# Editing an antibody Fv against a C2H2-type domain-containing protein

Our target was a C2H2-type domain-containing protein, or possibly one domain of it.

Target sequence: MLVKEIVPTEQVIDILCDVCGRSTKTNFGTNQYGSLSADFGYGSRHDGERYLVHLCEMCFFGTLATMREMHRGEHMFDDDYEAANPDTFGRDYSNREII

The site was a helical stretch and the loop after it, and facing it was an antibody Fv.

Starting design: VH: QVQLVQSGAEVKKPGASVKVSCKASGYTFTDYYISWVRQAPGQGLEWMGVINSDGQTKYAQKLQGRVTMTTDTSTSTAYMELRSLRSDDTAVYYCARQKSFILDVWGQGTTVTVSS VL: DIQMTQSPSSLSASVGDRVTITCRASEDKDKVVSWYQQKPGKAPKLLIYATMLLHTGVPSRFSGSGSGTDFTLTISSLQPEDFATYYCQQFDGTFTFGQGTKLEIK

All the structures and outcomes here were computed, and none was measured. Numbering runs sequentially along each chain; binder residues carry VH or VL, and unmarked residues are the target's.

At the start, VH residues gathered around the loop's hydrophobic Met76 and Phe77, while VL formed salt bridges with Arg68, Glu69 and Arg72. Each trial edited the best design so far, the incumbent, and was compared with it.

## Trial 1: VH S100V / VL G93Y

VH Ser100 had hydrogen-bonded to the Met70 backbone, and VL Gly93 had grazed Arg72 and Met76. Predicted binding was weaker. The valine lay against Met70 and Gly73, and the tyrosine against Arg72 and Met76, but this packing perhaps could not repay the lost hydrogen bond.

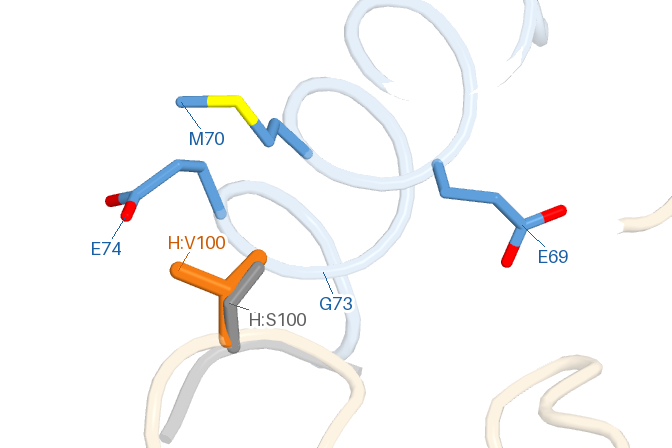
VH S100V near Met70 and Gly73, with the old side chain gray, the new one orange and target residues blue. Dashes in these pictures mark polar contacts in a single prediction; the text goes by what most predictions agree on, which may be fewer bonds.

## Trial 2: VL L53I/D92Y

VL Leu53 had brushed Val19, and VL Asp92 had formed a salt bridge with Arg72. Predicted binding was essentially unchanged, so the incumbent stayed. The isoleucine found no steady contact, and VL Lys31 lost Glu69. The tyrosine rested on Arg72, possibly compensating for the lost charge pairs.

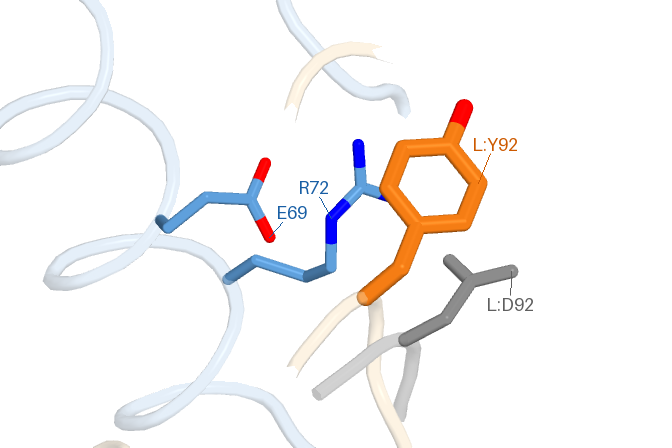
VL D92Y beside Glu69 and Arg72.

## Trial 3: VH T57V/F101L

VH Thr57 had skimmed Phe77, while VH Phe101 had covered Thr66, Glu69 and Met70. The pair was disfavored by the calculation. The valine still skimmed Phe77, but the leucine met Glu69, Arg72 and Gly73, suggesting that a broad ring spanned the original patch better.

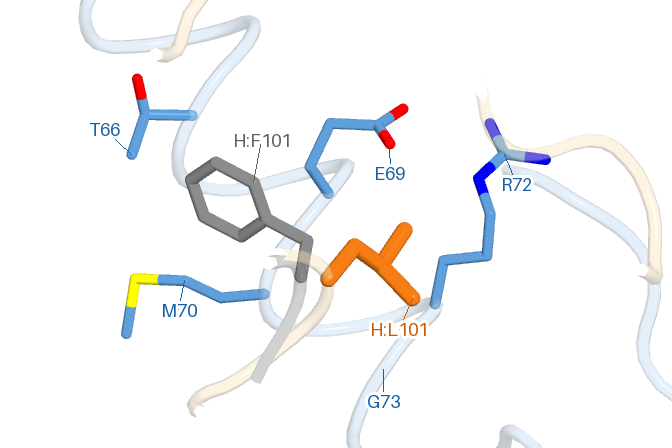
VH F101L among Thr66, Glu69, Met70, Arg72 and Gly73.

## Trial 4: VH Y33D/Q98D / VL K31Y/D92Y

VH Tyr33 had packed against Met76 and Phe77, VH Gln98 had grazed Met76, and VL Lys31 and VL Asp92 had paired with Glu69 and Arg72. Predicted binding was far weaker, and no reliable pose emerged. Placing two acids near a hydrophobic loop may have contributed.

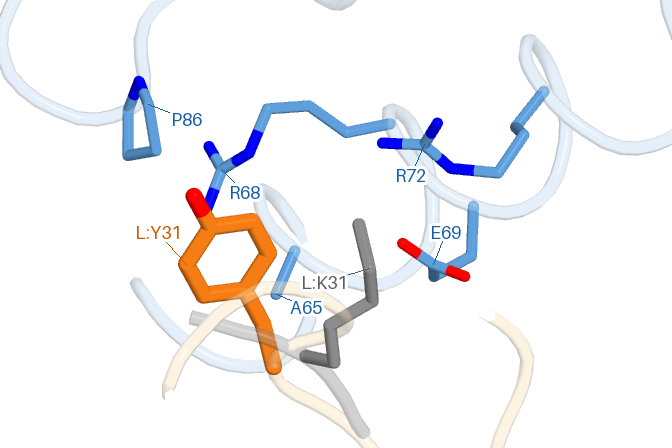
VL K31Y near Glu69 and Arg72, laid onto the incumbent's pose.

## Trial 5: VH D54N / VL K29V/D92Y/G93D

VH Asp54 and VL Lys29 had lacked steady contacts; VL Asp92 had paired with Arg72, which VL Gly93 brushed. Predicted binding was reduced. VL Tyr92 packed against Arg72 and bonded to it through its own backbone, while the other new residues made no lasting contact. Packing lost elsewhere, including VH Phe101 on Thr66, may have mattered.

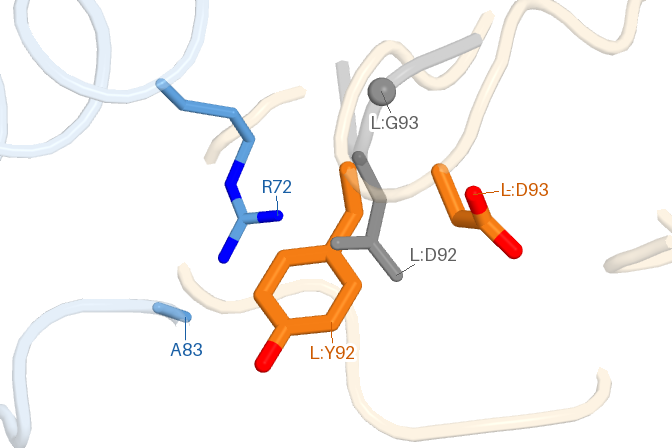
VL D92Y/G93D with Arg72 and Ala83.

## Trial 6: VH Y33W/T57N/Q98L/F101Y

VH Tyr33 had covered Met76 and Phe77, VH Thr57 and VH Gln98 had grazed that loop, and VH Phe101 had lain on the helix. The set was predicted to be harmful. All four replacements kept the same partners, so the contacts explained little, although VL Lys31 lost its salt bridge.

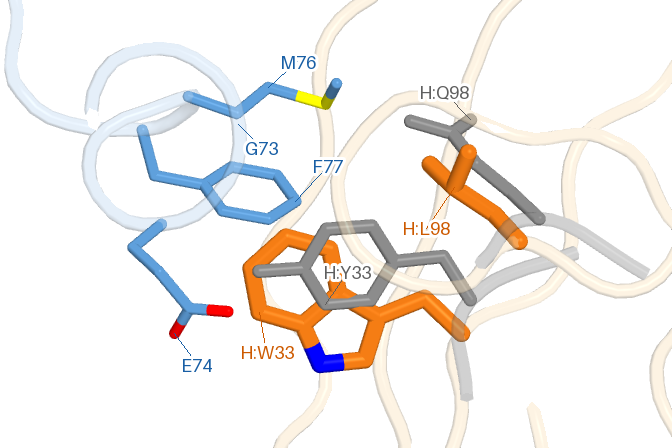
VH Y33W/Q98L beside Met76 and Phe77.

## Trial 7: VH V50I / VL F91L/G93S/F95Y

VH Val50 had contacted Met76 and Phe77, and VL Phe91 had covered Arg72, Gly73 and Met76. VL Gly93 and VL Phe95 had just reached Met76. The calculation strongly disfavored the variant and could not place it confidently. Reshaping four neighbors of Met76 at once plausibly spoiled the fit.

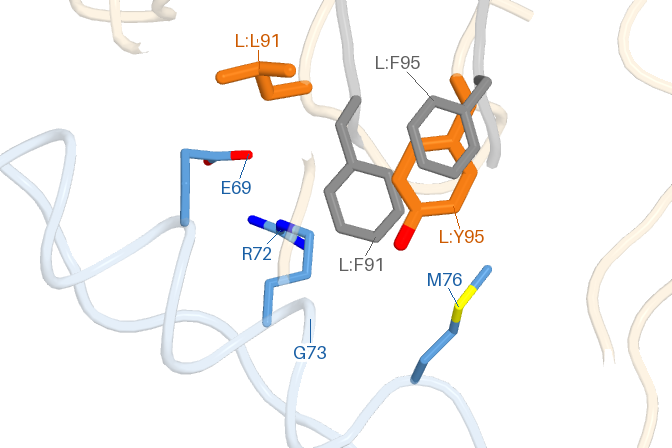
VL F91L/F95Y near Arg72 and Met76, laid onto the incumbent's pose.

## Trial 8: VH Y33F / VL A50G

VH Tyr33 had rested on Met76 and Phe77, and VL Ala50 on Thr66. Predicted binding was improved, and this became the incumbent. The phenylalanine kept both partners, the glycine only grazed Thr66, and VH Lys58 gained a hydrogen bond to the Met76 backbone. Shedding a hydroxyl may have suited the hydrophobic loop, or shedding a methyl may have eased the helix's approach.

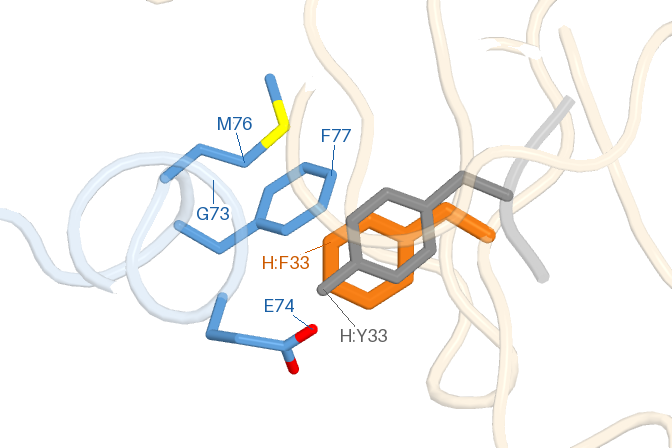
VH Y33F beside Met76 and Phe77.

## Trial 9: VH I51E/S100G / VL K31T/L53Y

In the new incumbent, VH Ile51 had brushed Phe77, and VH Ser100 had bonded to Met70 and touched Glu74. VL Lys31 had paired with Glu69 close to the like-charged Arg72, and VL Leu53 had packed against Val19. Predicted binding was stronger, and all four edits were carried forward.

VH Glu51 still only brushed Phe77. The VH Gly100 backbone hydrogen-bonded to Glu74, which also gained a salt bridge from VH Lys99. VL Thr31 hydrogen-bonded to Glu69, presumably with less repulsion from Arg72. VL Tyr53 covered Val19 and Thr66 and hydrogen-bonded to Thr63. Any of these changes could have helped.

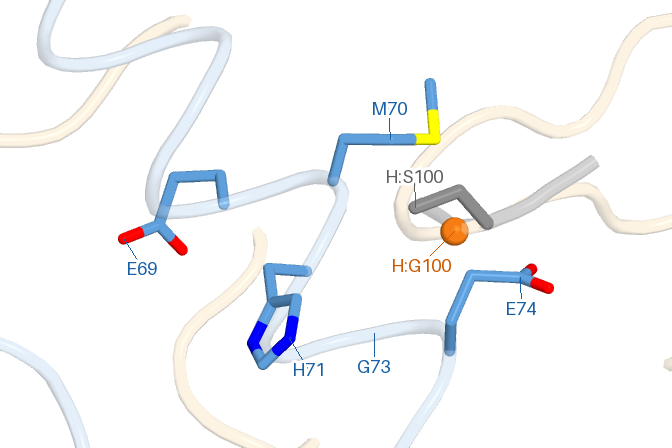
VH S100G near Met70 and Glu74.

## Trial 10: VL T31Y/G50A

VL Thr31 had bonded to Glu69, and VL Gly50 had skimmed Thr66. Predicted binding was sharply reduced. The tyrosine, perhaps too bulky here, found no steady partner. The alanine packed against Thr66, while VL Tyr53 lost that contact.

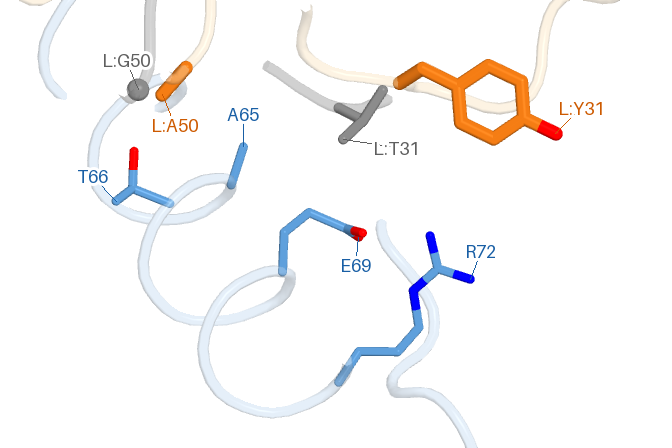
VL T31Y/G50A with Thr66 and Glu69.

## Trial 11: VH F33Y/K99G / VL T31Y/Y53L

VH Phe33 and VH Lys99 had shared Glu74, VL Thr31 had bonded to Glu69, and VL Tyr53 to Thr63. These edits were predicted to diminish binding greatly. All those contacts vanished, which likely explained the cost. VH Tyr33 kept Met76 and Phe77 and VL Tyr31 met Arg72, but the glycine and leucine touched little or nothing.

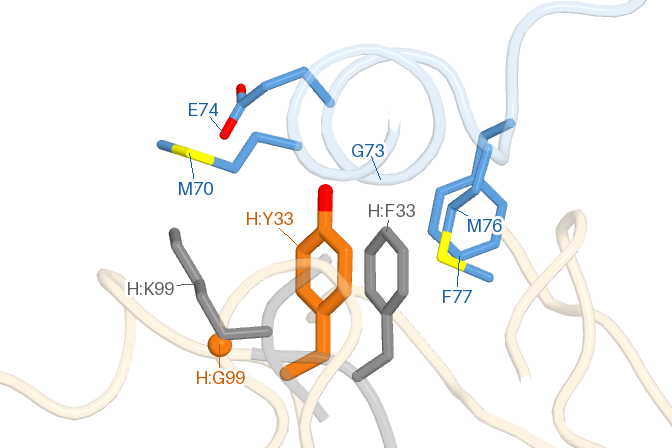
VH F33Y/K99G around Glu74, Met76 and Phe77.

## Trial 12: VH N52K/Q56I

VH Asn52 and VH Gln56 had both leaned on Phe77. The calculation disfavored the pair. Both replacements still reached Phe77, and VL Asp30 lost a backbone hydrogen bond to Arg68, but the local contacts offered no clear reason.

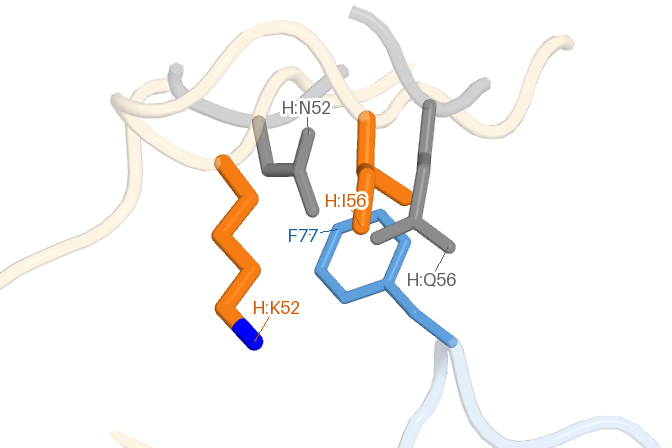
VH N52K/Q56I beside Phe77.

## Trial 13: VH F33Y/N52F

VH Phe33 had spanned Glu74, Met76 and Phe77, with VH Asn52 also against Phe77. Predicted binding was much weaker, with no dependable pose. Two enlarged side chains may have crowded the loop.

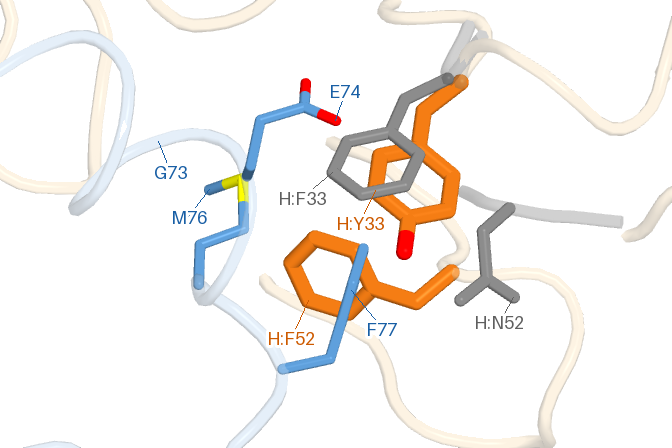
VH F33Y/N52F near Met76 and Phe77, laid onto the incumbent's pose.

## Trial 14: VH F33Y / VL F91N

Both phenylalanines had packed against Met76, and VL Phe91 had also held Arg72 and Gly73. The edits were predicted to be very harmful. The tyrosine kept Met76 and Phe77, but the asparagine merely grazed Glu69. VH Phe101 left Thr66 and Met70 for the vacated patch, suggesting that the VL ring had helped organize the interface.

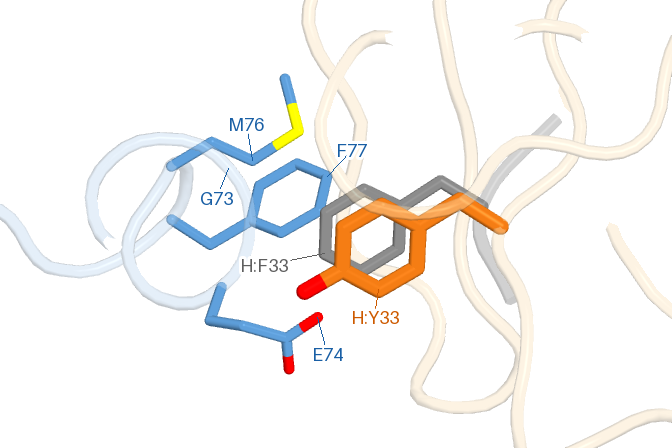
VH F33Y with Glu74, Met76 and Phe77.

## Trial 15: VH F33Y/K99R / VL G50A/Y53F

VH Phe33 and VH Lys99 had engaged Glu74, VL Gly50 had skimmed Thr66, and VL Tyr53 had bonded to Thr63. Predicted binding was reduced. VH Tyr33 bonded to the Glu74 backbone and VL Ala50 met Thr66. However, VH Arg99 turned to Met70 and VL Phe53 packed without a hydrogen bond, so the lost polar links possibly outweighed the gains.

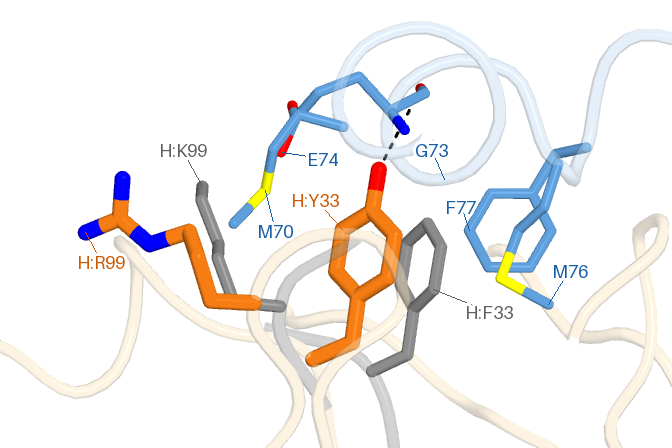
VH F33Y/K99R near Met70 and Glu74.

## Trial 16: VH Q56R/G100S / VL G50A/Y53L

VH Gln56 had touched Phe77, VL Gly50 had grazed Thr66, and VH Gly100 and VL Tyr53 had bonded to Glu74 and Thr63. The set was predicted to diminish binding. The arginine kept Phe77, the alanine met Thr66, and the serine bonded to Met70. The leucine's lack of contact and the loss of the Glu74 salt bridge were plausible causes.

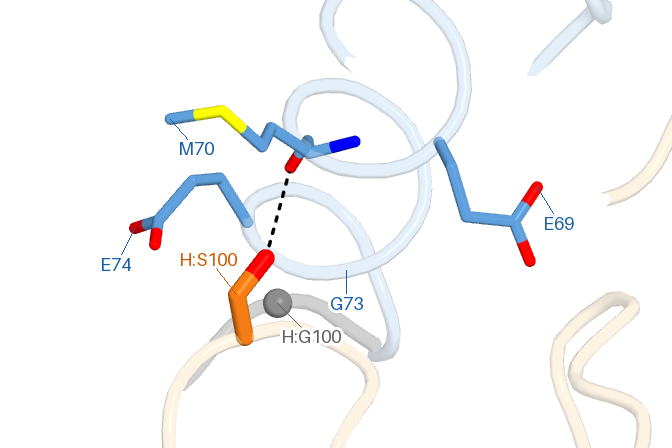
VH G100S beside Met70 and Glu74.

## Trial 17: VH Q98R / VL D30Q/G50F/D92E

VH Gln98 and VL Gly50 had brushed Met76 and Thr66, VL Asp30 had contacted Arg68 and Pro86, and VL Asp92 had paired with Arg72. The variant was heavily disfavored by the calculation, and its placement was uncertain. Every side chain grew, so crowding was one possible cause.

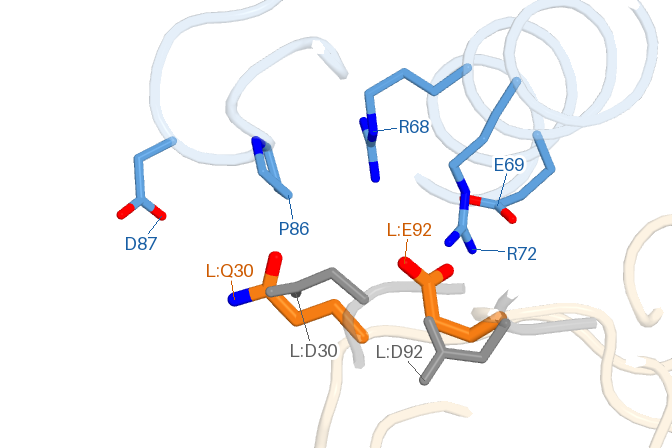
VL D30Q/D92E near Arg68, Arg72 and Pro86, laid onto the incumbent's pose.

## Trial 18: VL Y53I/D92G

VL Tyr53 had engaged Val19, Thr63 and Thr66, and VL Asp92 had paired with Arg72. Predicted binding was weaker. The isoleucine only skimmed Thr66, and the glycine backbone bonded to Glu69. Because losing the aspartate had been tolerated in trial 2, the missing tyrosine seemed the likelier cause.

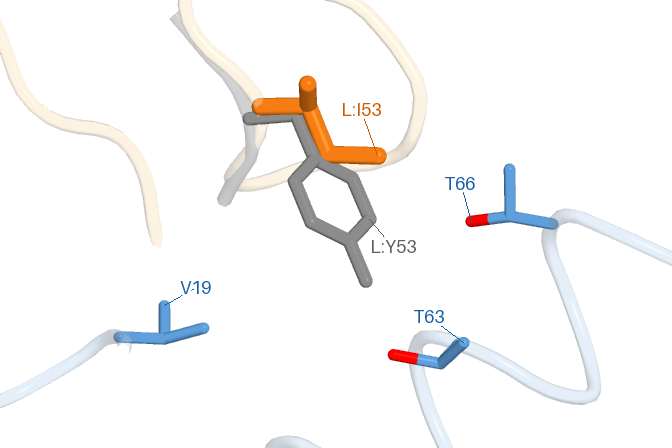
VL Y53I with Val19, Thr63 and Thr66.

## The final design: VH Y33F/I51E/S100G / VL K31T/A50G/L53Y

The best design came from trial 9 and included the edits of trial 8. Its predicted binding was far stronger than the starting design's, with moderate confidence in the modelled interface.

Final design: VH: QVQLVQSGAEVKKPGASVKVSCKASGYTFTDYFISWVRQAPGQGLEWMGVENSDGQTKYAQKLQGRVTMTTDTSTSTAYMELRSLRSDDTAVYYCARQKGFILDVWGQGTTVTVSS VL: DIQMTQSPSSLSASVGDRVTITCRASEDKDTVVSWYQQKPGKAPKLLIYGTMYLHTGVPSRFSGSGSGTDFTLTISSLQPEDFATYYCQQFDGTFTFGQGTKLEIK

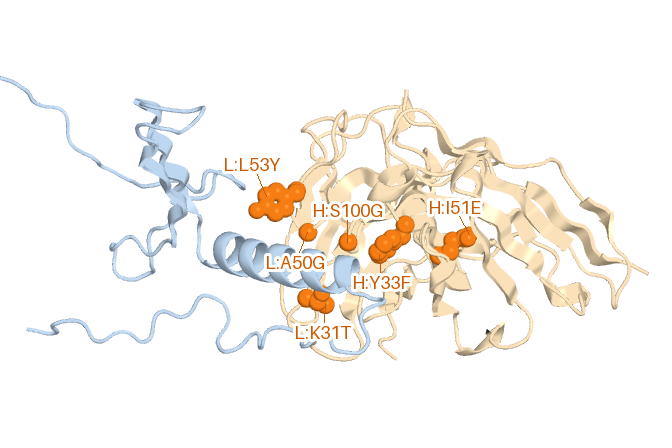
The final complex, with the target pale blue, the binder pale orange and side chains that differ from the start as orange spheres.

So what did this target want? Edits always came in groups, so each preference is an inference. Around Met76 and Phe77, the predictions favored phenylalanines at VH 33 and VL 91, with valine, asparagine and glutamine retained at VH 50, 52 and 56.

Along the helix, they favored VH Phe101 for packing, a small VL Gly50, and VL Tyr53, which offered both a ring and a hydroxyl. The target's acids were best met by a short, neutral VL Thr31 at Glu69 and by VH Lys99 with VH Gly100 at Glu74. The salt bridge from VL Asp92 to Arg72 remained, though it seemed less essential.

The predictions disfavored variants that put tyrosine at VL 31, removed the ring from VL 91 or VH 101, enlarged VH 52, or gave up the polar links to Glu74 and Thr63.